# Side-chain substitutions in a nanobody designed against valine--tRNA ligase

The target was valine--tRNA ligase from Oceanospirillales, possibly a single domain of the enzyme.

Target sequence: MEEKCGLVTKLKDKERKTLSSRKQLIAMEVDIRMTDLKDKEQEVARLHEEVERLEDEIHRISNKLNNEGFVSRVPAAMIEKEQKKRAICQKKQARLKEQLQAIEA

Starting nanobody, numbered sequentially along the chain: QVQLQESGGGLVQAGGSLTLSCAVSGLFFSIDYEGWFRQAPGKEREFVAAIDEDDGETYYTDSVKGRFTISRDNAKNTVFLQMNSLKPEDTAVYYCAALEDYPDDGSGDPFFTNYWGQGTQVTVSS

Backbone model:
Amino acid sequence: MEEKCGLVTKLKDKERKTLSSRKQLIAMEVDIRMTDLKDKEQEVARLHEEVERLEDEIHRISNKLNNEGFVSRVPAAMIEKEQKKRAICQKKQARLKEQLQAIEA
Amino acid sequence: QVQLQESGGGLVQAGGSLTLSCAVSGLFFSIDYEGWFRQAPGKEREFVAAIDEDDGETYYTDSVKGRFTISRDNAKNTVFLQMNSLKPEDTAVYYCAALEDYPDDGSGDPFFTNYWGQGTQVTVSS
């Protein structure tokens, strides 16, 4: 009789702990998801800033390469340097735009 | 506006040395390249040397490599051309040149403007 009463009491305590632990696990999952969303937003913002910086640099280099006074008068090596810089920026920007599409999709 | 003032030209014997200076002044945003061109009588103006202000890389026409050195004193906004082992073929009017970079801050298009100095005569006698 007393052993049954003790066992019933232990089962009720175990059920309360199980329910409380499930509530804590749900709260932890919400906290993890909110942290993941915050990190994702920060990463998206960082990538957008870098894409914009690269776009500005590509535009600047393109305008330099369209300047006749520069292009018509300087050695090919100087022109080639600017073309390589632009190509590197364009390739990096394309890669970042793909990363943005993967994240935002 | 960029203003360029050359100095240091003159008469020198073959094998001698000269240092040309170009003082850069006026109201400008930034300079992307600075350099030197030269024009001998009856010839077109030709490239001599340039320095990239972003990374300090230097460029030279083949006929002056190893003899001429371009450099910049950022504190004085002055570009130099050290000319050693001068030859009669180096005789020309030497022009300082600059490419101004006016970067876009989001309100307009970036653009580049070319500027020239008045020139300084270098004469190398044999």

All structures and changes in binding described here came from prediction, not from measurement.

## 1. D55E

Asp55, in the nanobody's CDR2, formed a salt bridge with target Lys81. With glutamate in its place, predicted affinity was about the same, and the starting design remained the running best. Glu55 made no lasting contact, but neighbouring Asp54 paired with Lys81, suggesting that the acidic residues of this loop could stand in for one another.

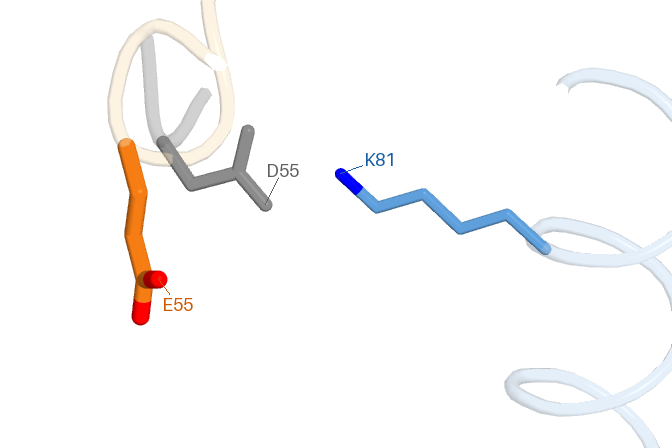
D55E beside target Lys81, with the old side chain in gray, the new one in orange and target residues in blue, as in every close-up. Throughout, dashed lines are the polar contacts of just the one model drawn; the discussion ignores those that don't recur across predictions.

## 2. Y33V

Tyr33 in CDR1 lay against target Phe70 and Met78 and hydrogen-bonded to Glu82. The valine variant ranked lower and was dropped. Val33 touched only Met78, probably because a short side chain without a hydroxyl could neither span the hydrophobic patch nor reach the glutamate.

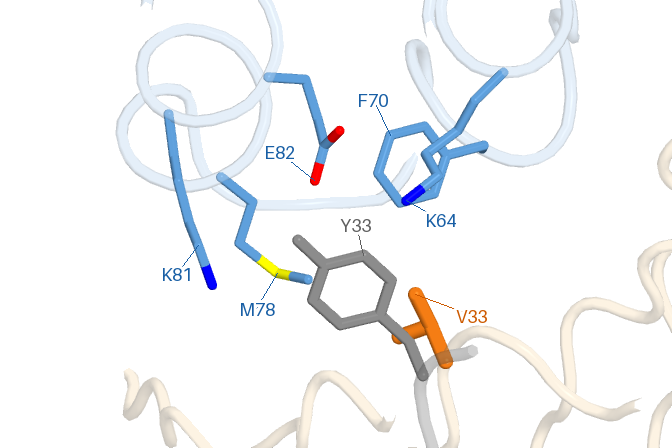
Y33V with target Phe70, Met78 and Glu82.

## 3. D32R

Asp32, also in CDR1, made salt bridges with target Arg60 and Lys64. Predicted affinity decreased with arginine, so the aspartate stayed. Arg32 brought positive charge close to target Lys64 and Lys85, and nanobody Asn114 lost its contacts with Asn67 and Gly69. Exchanging attraction for repulsion was the likely cause.

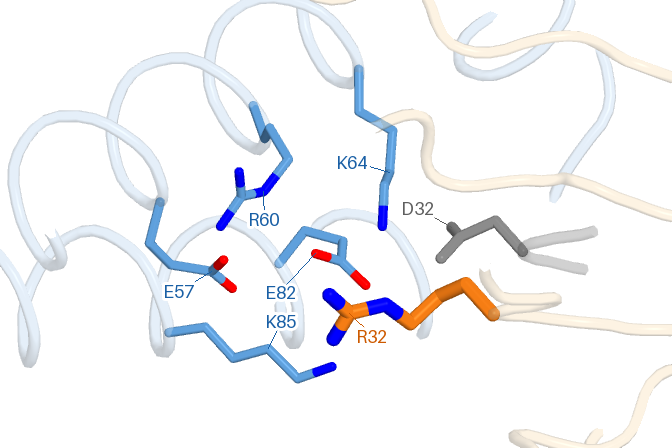
D32R with target Arg60, Lys64, Glu82 and Lys85.

## 4. D32L

The same aspartate, paired with target Arg60 and Lys64, was next changed to leucine. This design came out far behind in the prediction and was discarded. No reliable binding arrangement emerged, so its contacts could not be interpreted. A hydrophobic group may have been poorly suited to such charged surroundings, although that would not explain why it fared worse than arginine.

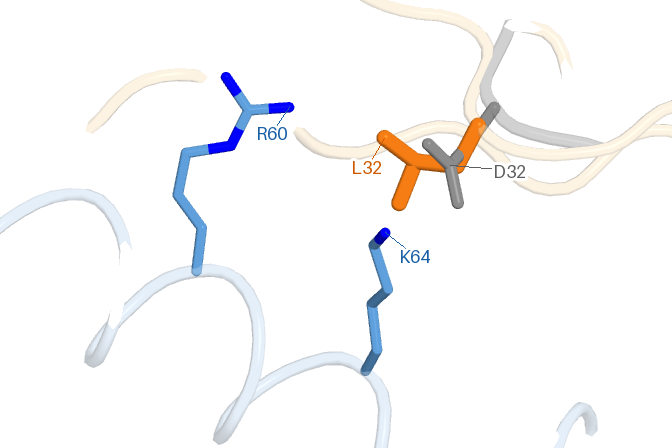
D32L with target Arg60 and Lys64.

## 5. Y59L

Tyr59 in CDR2 covered target Ala77 and Met78 and hydrogen-bonded to Lys81. Predicted affinity was lower with leucine, and the substitution was not kept. Leu59 preserved the hydrophobic contacts but no longer reached Lys81, suggesting that tyrosine's length and polar tip both suited this site.

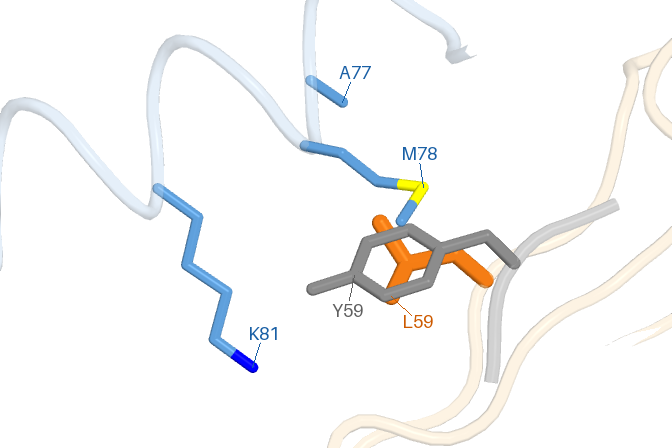
Y59L with target Ala77, Met78 and Lys81.

## 6. F112T

Phe112 in CDR3 rested against target Arg60, Asn63, Lys64 and Asn67, and its backbone hydrogen-bonded to Asn67. Threonine left the ranking essentially unchanged and was not adopted in this round. Thr112 touched Asn63 and hydrogen-bonded to Asn67. The large ring was apparently dispensable on this polar surface.

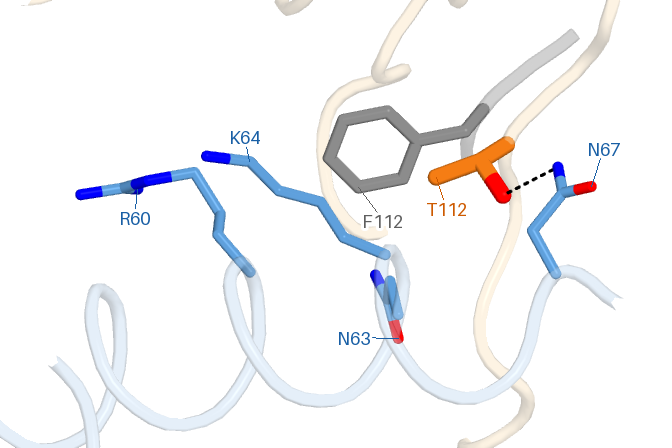
F112T with target Arg60, Asn63, Lys64 and Asn67.

## 7. P110W+F112T

F112T, which removed the ring lying along target Arg60, Asn63, Lys64 and Asn67, was combined with a substitution at Pro110. This CDR3 proline touched target His59 and made a backbone hydrogen bond to Asn63. Predicted affinity increased, and the pair became the running best.

The nanobody shifted, placing Trp110 against target Gly69, Phe70 and Arg73 and leaving Thr112 without a stable partner. Nanobody Phe47 gained contact with Val74 and Tyr102 with Asn63, while Asp32 lost Arg60, Tyr33 lost Phe70 and Phe37 lost Arg73. Since F112T alone had been neutral, the broad indole ring probably supplied the gain, though it may have needed the smaller neighbour.

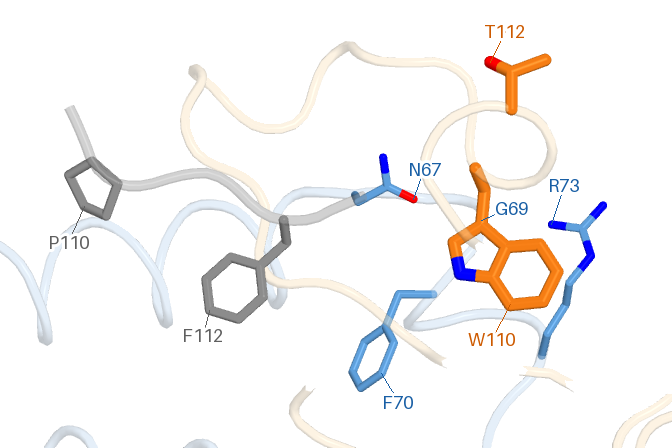
P110W+F112T with target Asn67, Gly69, Phe70 and Arg73, the old binder superimposed on the new pose.

## 8. W110I

Trp110, lying against target Gly69, Phe70 and Arg73, was replaced by isoleucine. The design ranked lower, and tryptophan was retained. Ile110 touched only Asn63, and the pose moved again, restoring starting contacts such as nanobody Tyr33 with target Phe70. Hydrophobicity alone seemed insufficient at a position where a large, flat ring could cover more surface.

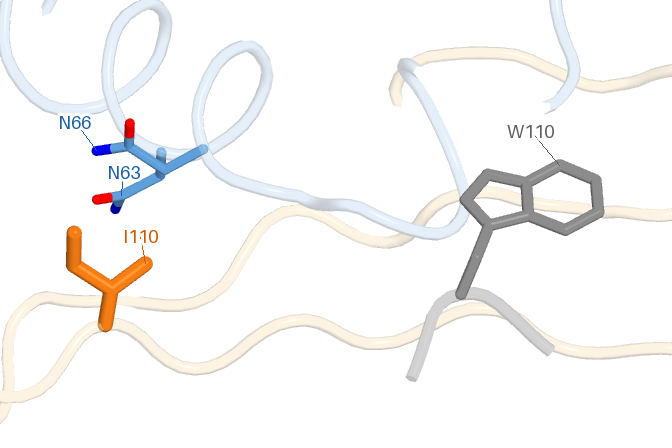
W110I with target Asn63 and Asn66, the old binder superimposed on the new pose.

## 9. E100V+D105P

Within CDR3, Glu100 had no persistent target contact and Asp105 only grazed target Asn63 and Asn66. Substituting valine and proline made little difference to predicted affinity, and neither was carried forward. Neither new residue engaged the target. The pose shifted and the backbone hydrogen bonds from nanobody Asp104 and Gly106 disappeared, apparently at little net cost.

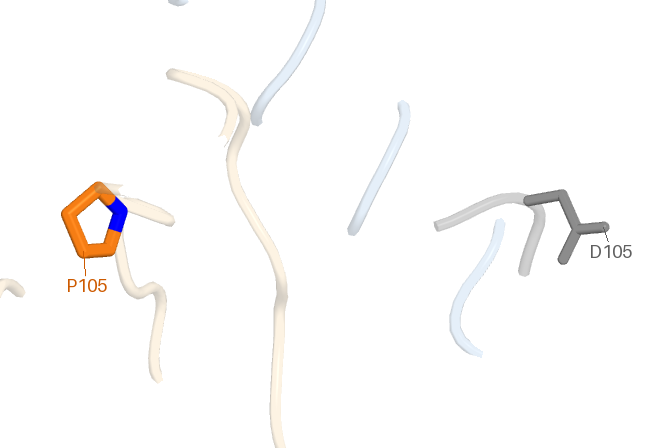
D105P, with the old binder superimposed on the new pose and no target residue near enough to draw.

## 10. D32G+E57D

In the running best, Asp32 paired with target Lys64 but also sat near the like-charged Glu82, while Glu57 in CDR2 paired with Lys81. The double substitution came out level in the prediction and was set aside. Asp57 kept the salt bridge, and Gly32 made no contact. Asp32 may have mattered less in this pose, having already lost Arg60, and glycine added neither arginine's charge nor leucine's hydrophobic bulk.

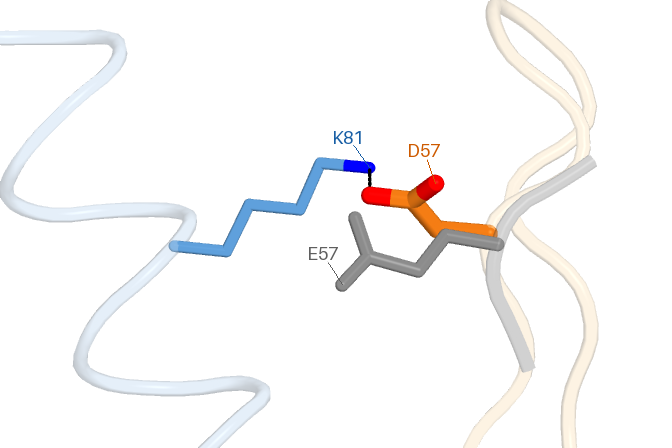
E57D with target Lys81.

## 11. Y59E+Y102S

Tyr59 contacted target Ala77, Met78 and Lys81, hydrogen-bonding to the lysine. Tyr102 in CDR3 lay along target Asn63, Lys64 and Asn67, with a backbone hydrogen bond to Asn63. Predicted affinity decreased sharply when both were replaced, and the pair was rejected.

Glu59 touched Pro75 and Met78 without pairing with Lys81, Ser102 made no lasting contact, and nearby CDR3 contacts also vanished. Losing aromatic surface at both sites probably contributed, but their shares could not be separated.

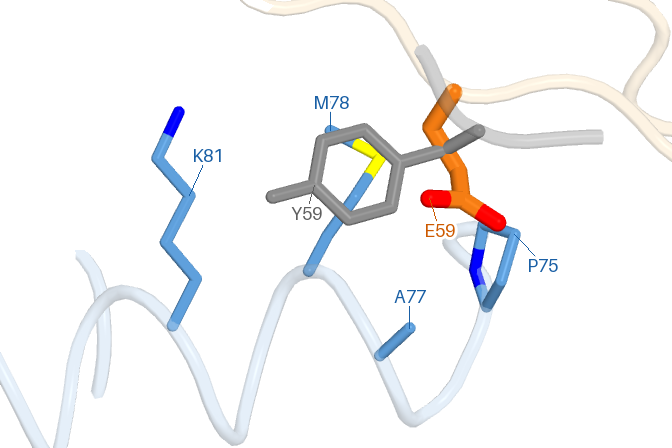
Y59E with target Pro75, Ala77, Met78 and Lys81.

## 12. N114W

Asn114 in CDR3 had no stable target partner in the running best. With tryptophan there, the design came out ahead in the prediction and became the new running best. Trp114 hydrogen-bonded to the backbone of target Gly69 and lay against Arg73 and Val74. An indole offers both a hydrogen-bond donor and a broad face, which plausibly suited this junction of helix and loop.

The pose also shifted. Nanobody Asp32, Tyr33 and Phe37 regained Arg60, Phe70 and Arg73, respectively, and Trp110 now lay near target Asp56.

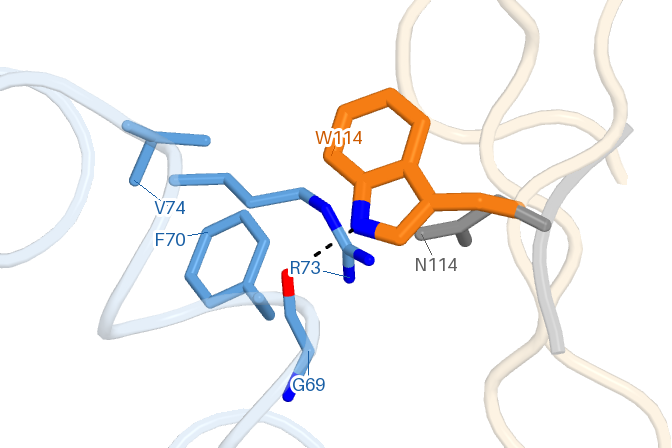
N114W with target Gly69, Phe70, Arg73 and Val74, the old binder superimposed on the new pose.

## 13. D109T+W110Y

Asp109 in CDR3 only brushed target His59. Trp110 lay along target Asp56, His59, Arg60 and Asn63, hydrogen-bonding to Asp56 and, through its backbone, to Asn63. Predicted affinity was essentially unchanged by the pair, so the running best stood. Thr109 scarcely reached Asn63, while Tyr110 kept the Asp56 hydrogen bond and the contacts with Arg60 and Asn63. Another aromatic donor could apparently do much of tryptophan's work here.

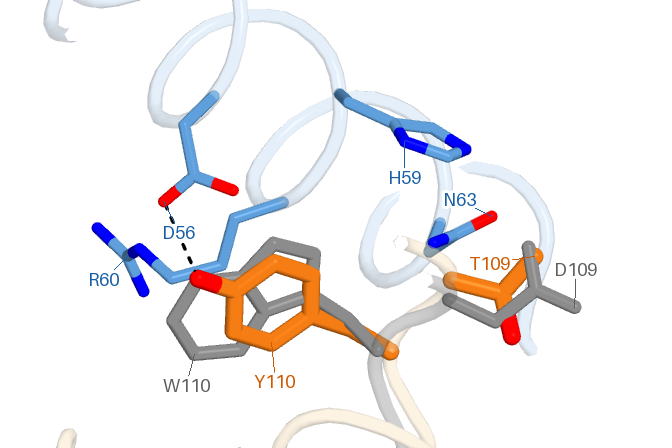
D109T+W110Y with target Asp56, His59, Arg60 and Asn63.

## 14. F111S

Phe111 in CDR3 made only glancing contact with target Asn63. The serine variant ranked about the same and was not taken forward. Ser111 did not engage the target, and the result suggested that the ring had contributed little to the interface.

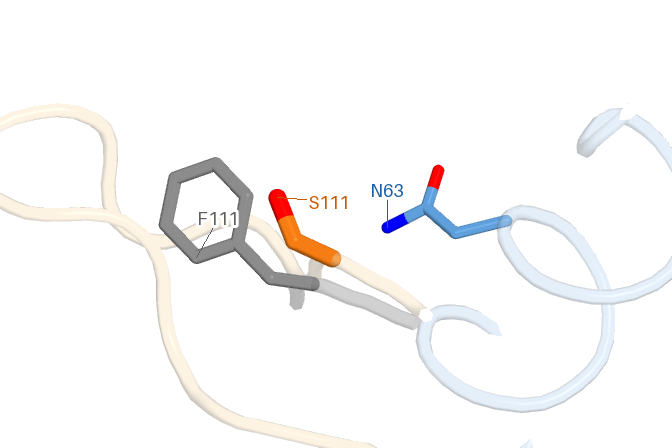
F111S with target Asn63.

## 15. S30I

Ser30 in CDR1 had no persistent contact with the target. Predicted affinity was higher with isoleucine, which joined the running best. Ile30 rested against target Arg60. Although arginine ends in a charged group, its stem is hydrocarbon, and the larger nonpolar side chain probably helped by covering part of it.

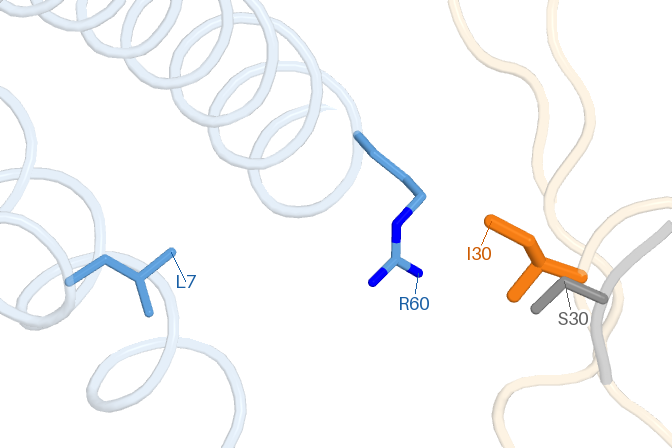
S30I with target Leu7 and Arg60.

## 16. L99D

Leu99 in CDR3 lay against target Lys64 and Phe70. The aspartate variant ranked higher and became the running best. Asp99 formed a salt bridge with Lys64, while nanobody Trp114 picked up contact with Phe70. The likely explanation was that a charge pair had been added while another residue took over the hydrophobic contact that leucine had provided.

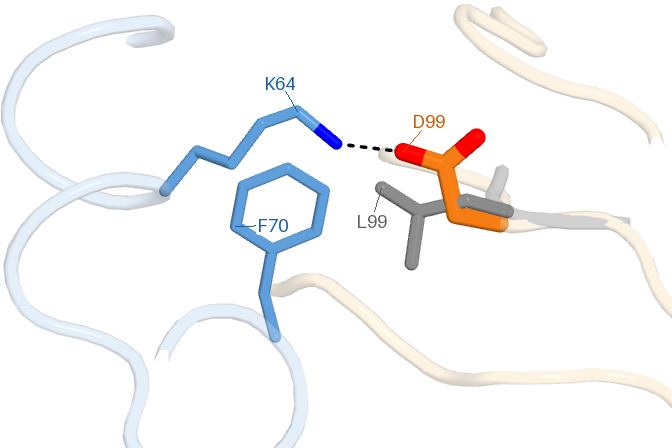
L99D with target Lys64 and Phe70, the old binder superimposed on the new pose.

## 17. F28T+D101E

Phe28 in CDR1 made no steady contact, whereas Asp101 in CDR3 touched target Arg60 and formed salt bridges with it and Lys64. The double variant fell far behind in the prediction and was discarded.

Glu101 kept both salt bridges and Thr28 remained unengaged, but nanobody Trp110 lost Asp56 and Tyr59 lost Lys81. These changes did not readily explain so large a decrease. The longer acid may have displaced CDR3, or Phe28 may have supported the nanobody's own loop structure.

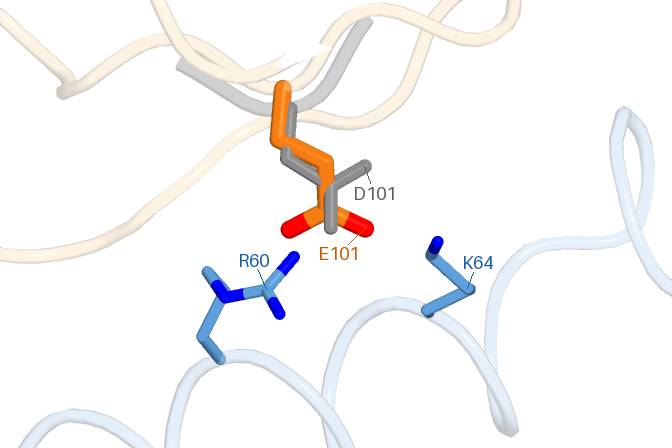
D101E with target Arg60 and Lys64.

## 18. D54N

Asp54 in CDR2 had no stable partner in the running best. Changing it to asparagine left predicted affinity much as it was, and the substitution was not kept. The pose shifted and Asn54 touched target Leu7, with no net benefit. This charge seemed dispensable while the loop's other acids remained.

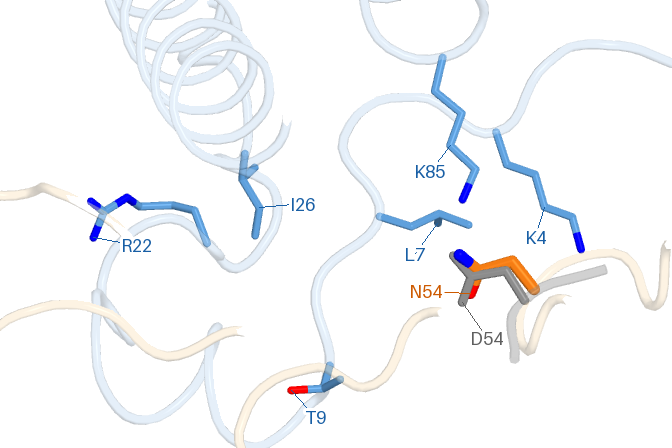
D54N with target Lys4, Leu7, Thr9, Arg22, Ile26 and Lys85.

## 19. F28Q+W110Y

Phe28 still had no lasting target contact, and Trp110 lay along target Asp56, Arg60 and Asn63, hydrogen-bonding to Asp56 and Asn63. Predicted affinity decreased with the pair, leaving the running best unchanged.

Gln28 made no contact and Tyr110 kept both hydrogen bonds, while nanobody Trp114 lost Arg73 and Thr112 gained a hydrogen bond to Lys64. Because Tyr110 had been tolerated in round 13, and both designs lacking Phe28 ranked lower, an indirect role for Phe28 was plausible. It was never tested alone.

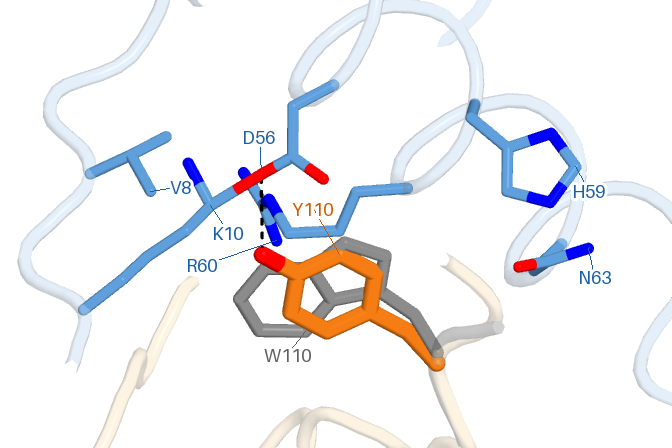
W110Y with target Asp56, His59, Arg60 and Asn63.

## The final design and the preferences of the target

The best design overall came from round 16 and carried S30I+L99D+P110W+F112T+N114W. It ranked far higher than the starting nanobody, and its interface was predicted with confidence.

Final sequence: QVQLQESGGGLVQAGGSLTLSCAVSGLFFIIDYEGWFRQAPGKEREFVAAIDEDDGETYYTDSVKGRFTISRDNAKNTVFLQMNSLKPEDTAVYYCAADEDYPDDGSGDWFTTWYWGQGTQVTVSS

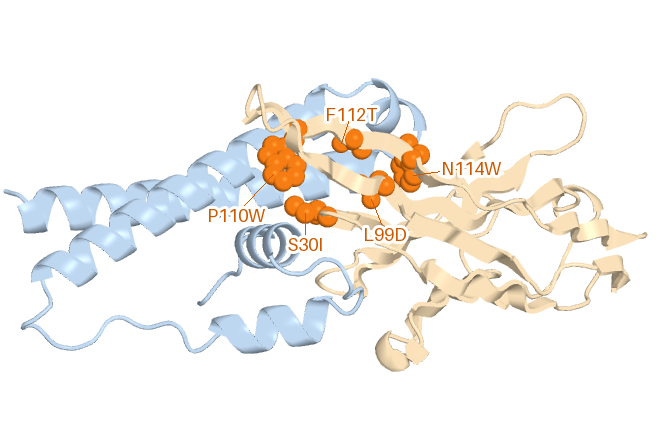
The final complex, with the target in pale blue, the binder in pale orange and side chains that differ from the start as orange spheres.

The predictions favored acidic side chains facing the target's basic helical surfaces. Nanobody Asp32, Asp99 and Asp101 gathered around Arg60 and Lys64, with nonpolar Ile30 alongside Arg60. Asp52, Asp55 and Glu57 surrounded Lys81, where conservative exchanges were tolerated.

Around target Phe70, Arg73, Val74, Pro75 and Met78, the predictions favored large aromatic residues: Tyr33, Tyr59 and Trp114, supported by framework Phe37, Phe47 and Trp116. Rings able to donate a hydrogen bond were especially well placed, with Tyr33 reaching Glu82, Trp114 the Gly69 backbone, and tryptophan or tyrosine at 110 reaching Asp56. Positions 111 and 112 did not need their rings.

On these predictions, a binder should avoid positive charge or hydrophobic bulk at position 32 and smaller aliphatic residues at 33, 59 and 110. Replacing Phe28, lengthening Asp101 or removing Tyr102 also calls for caution, although each was tried only alongside another substitution.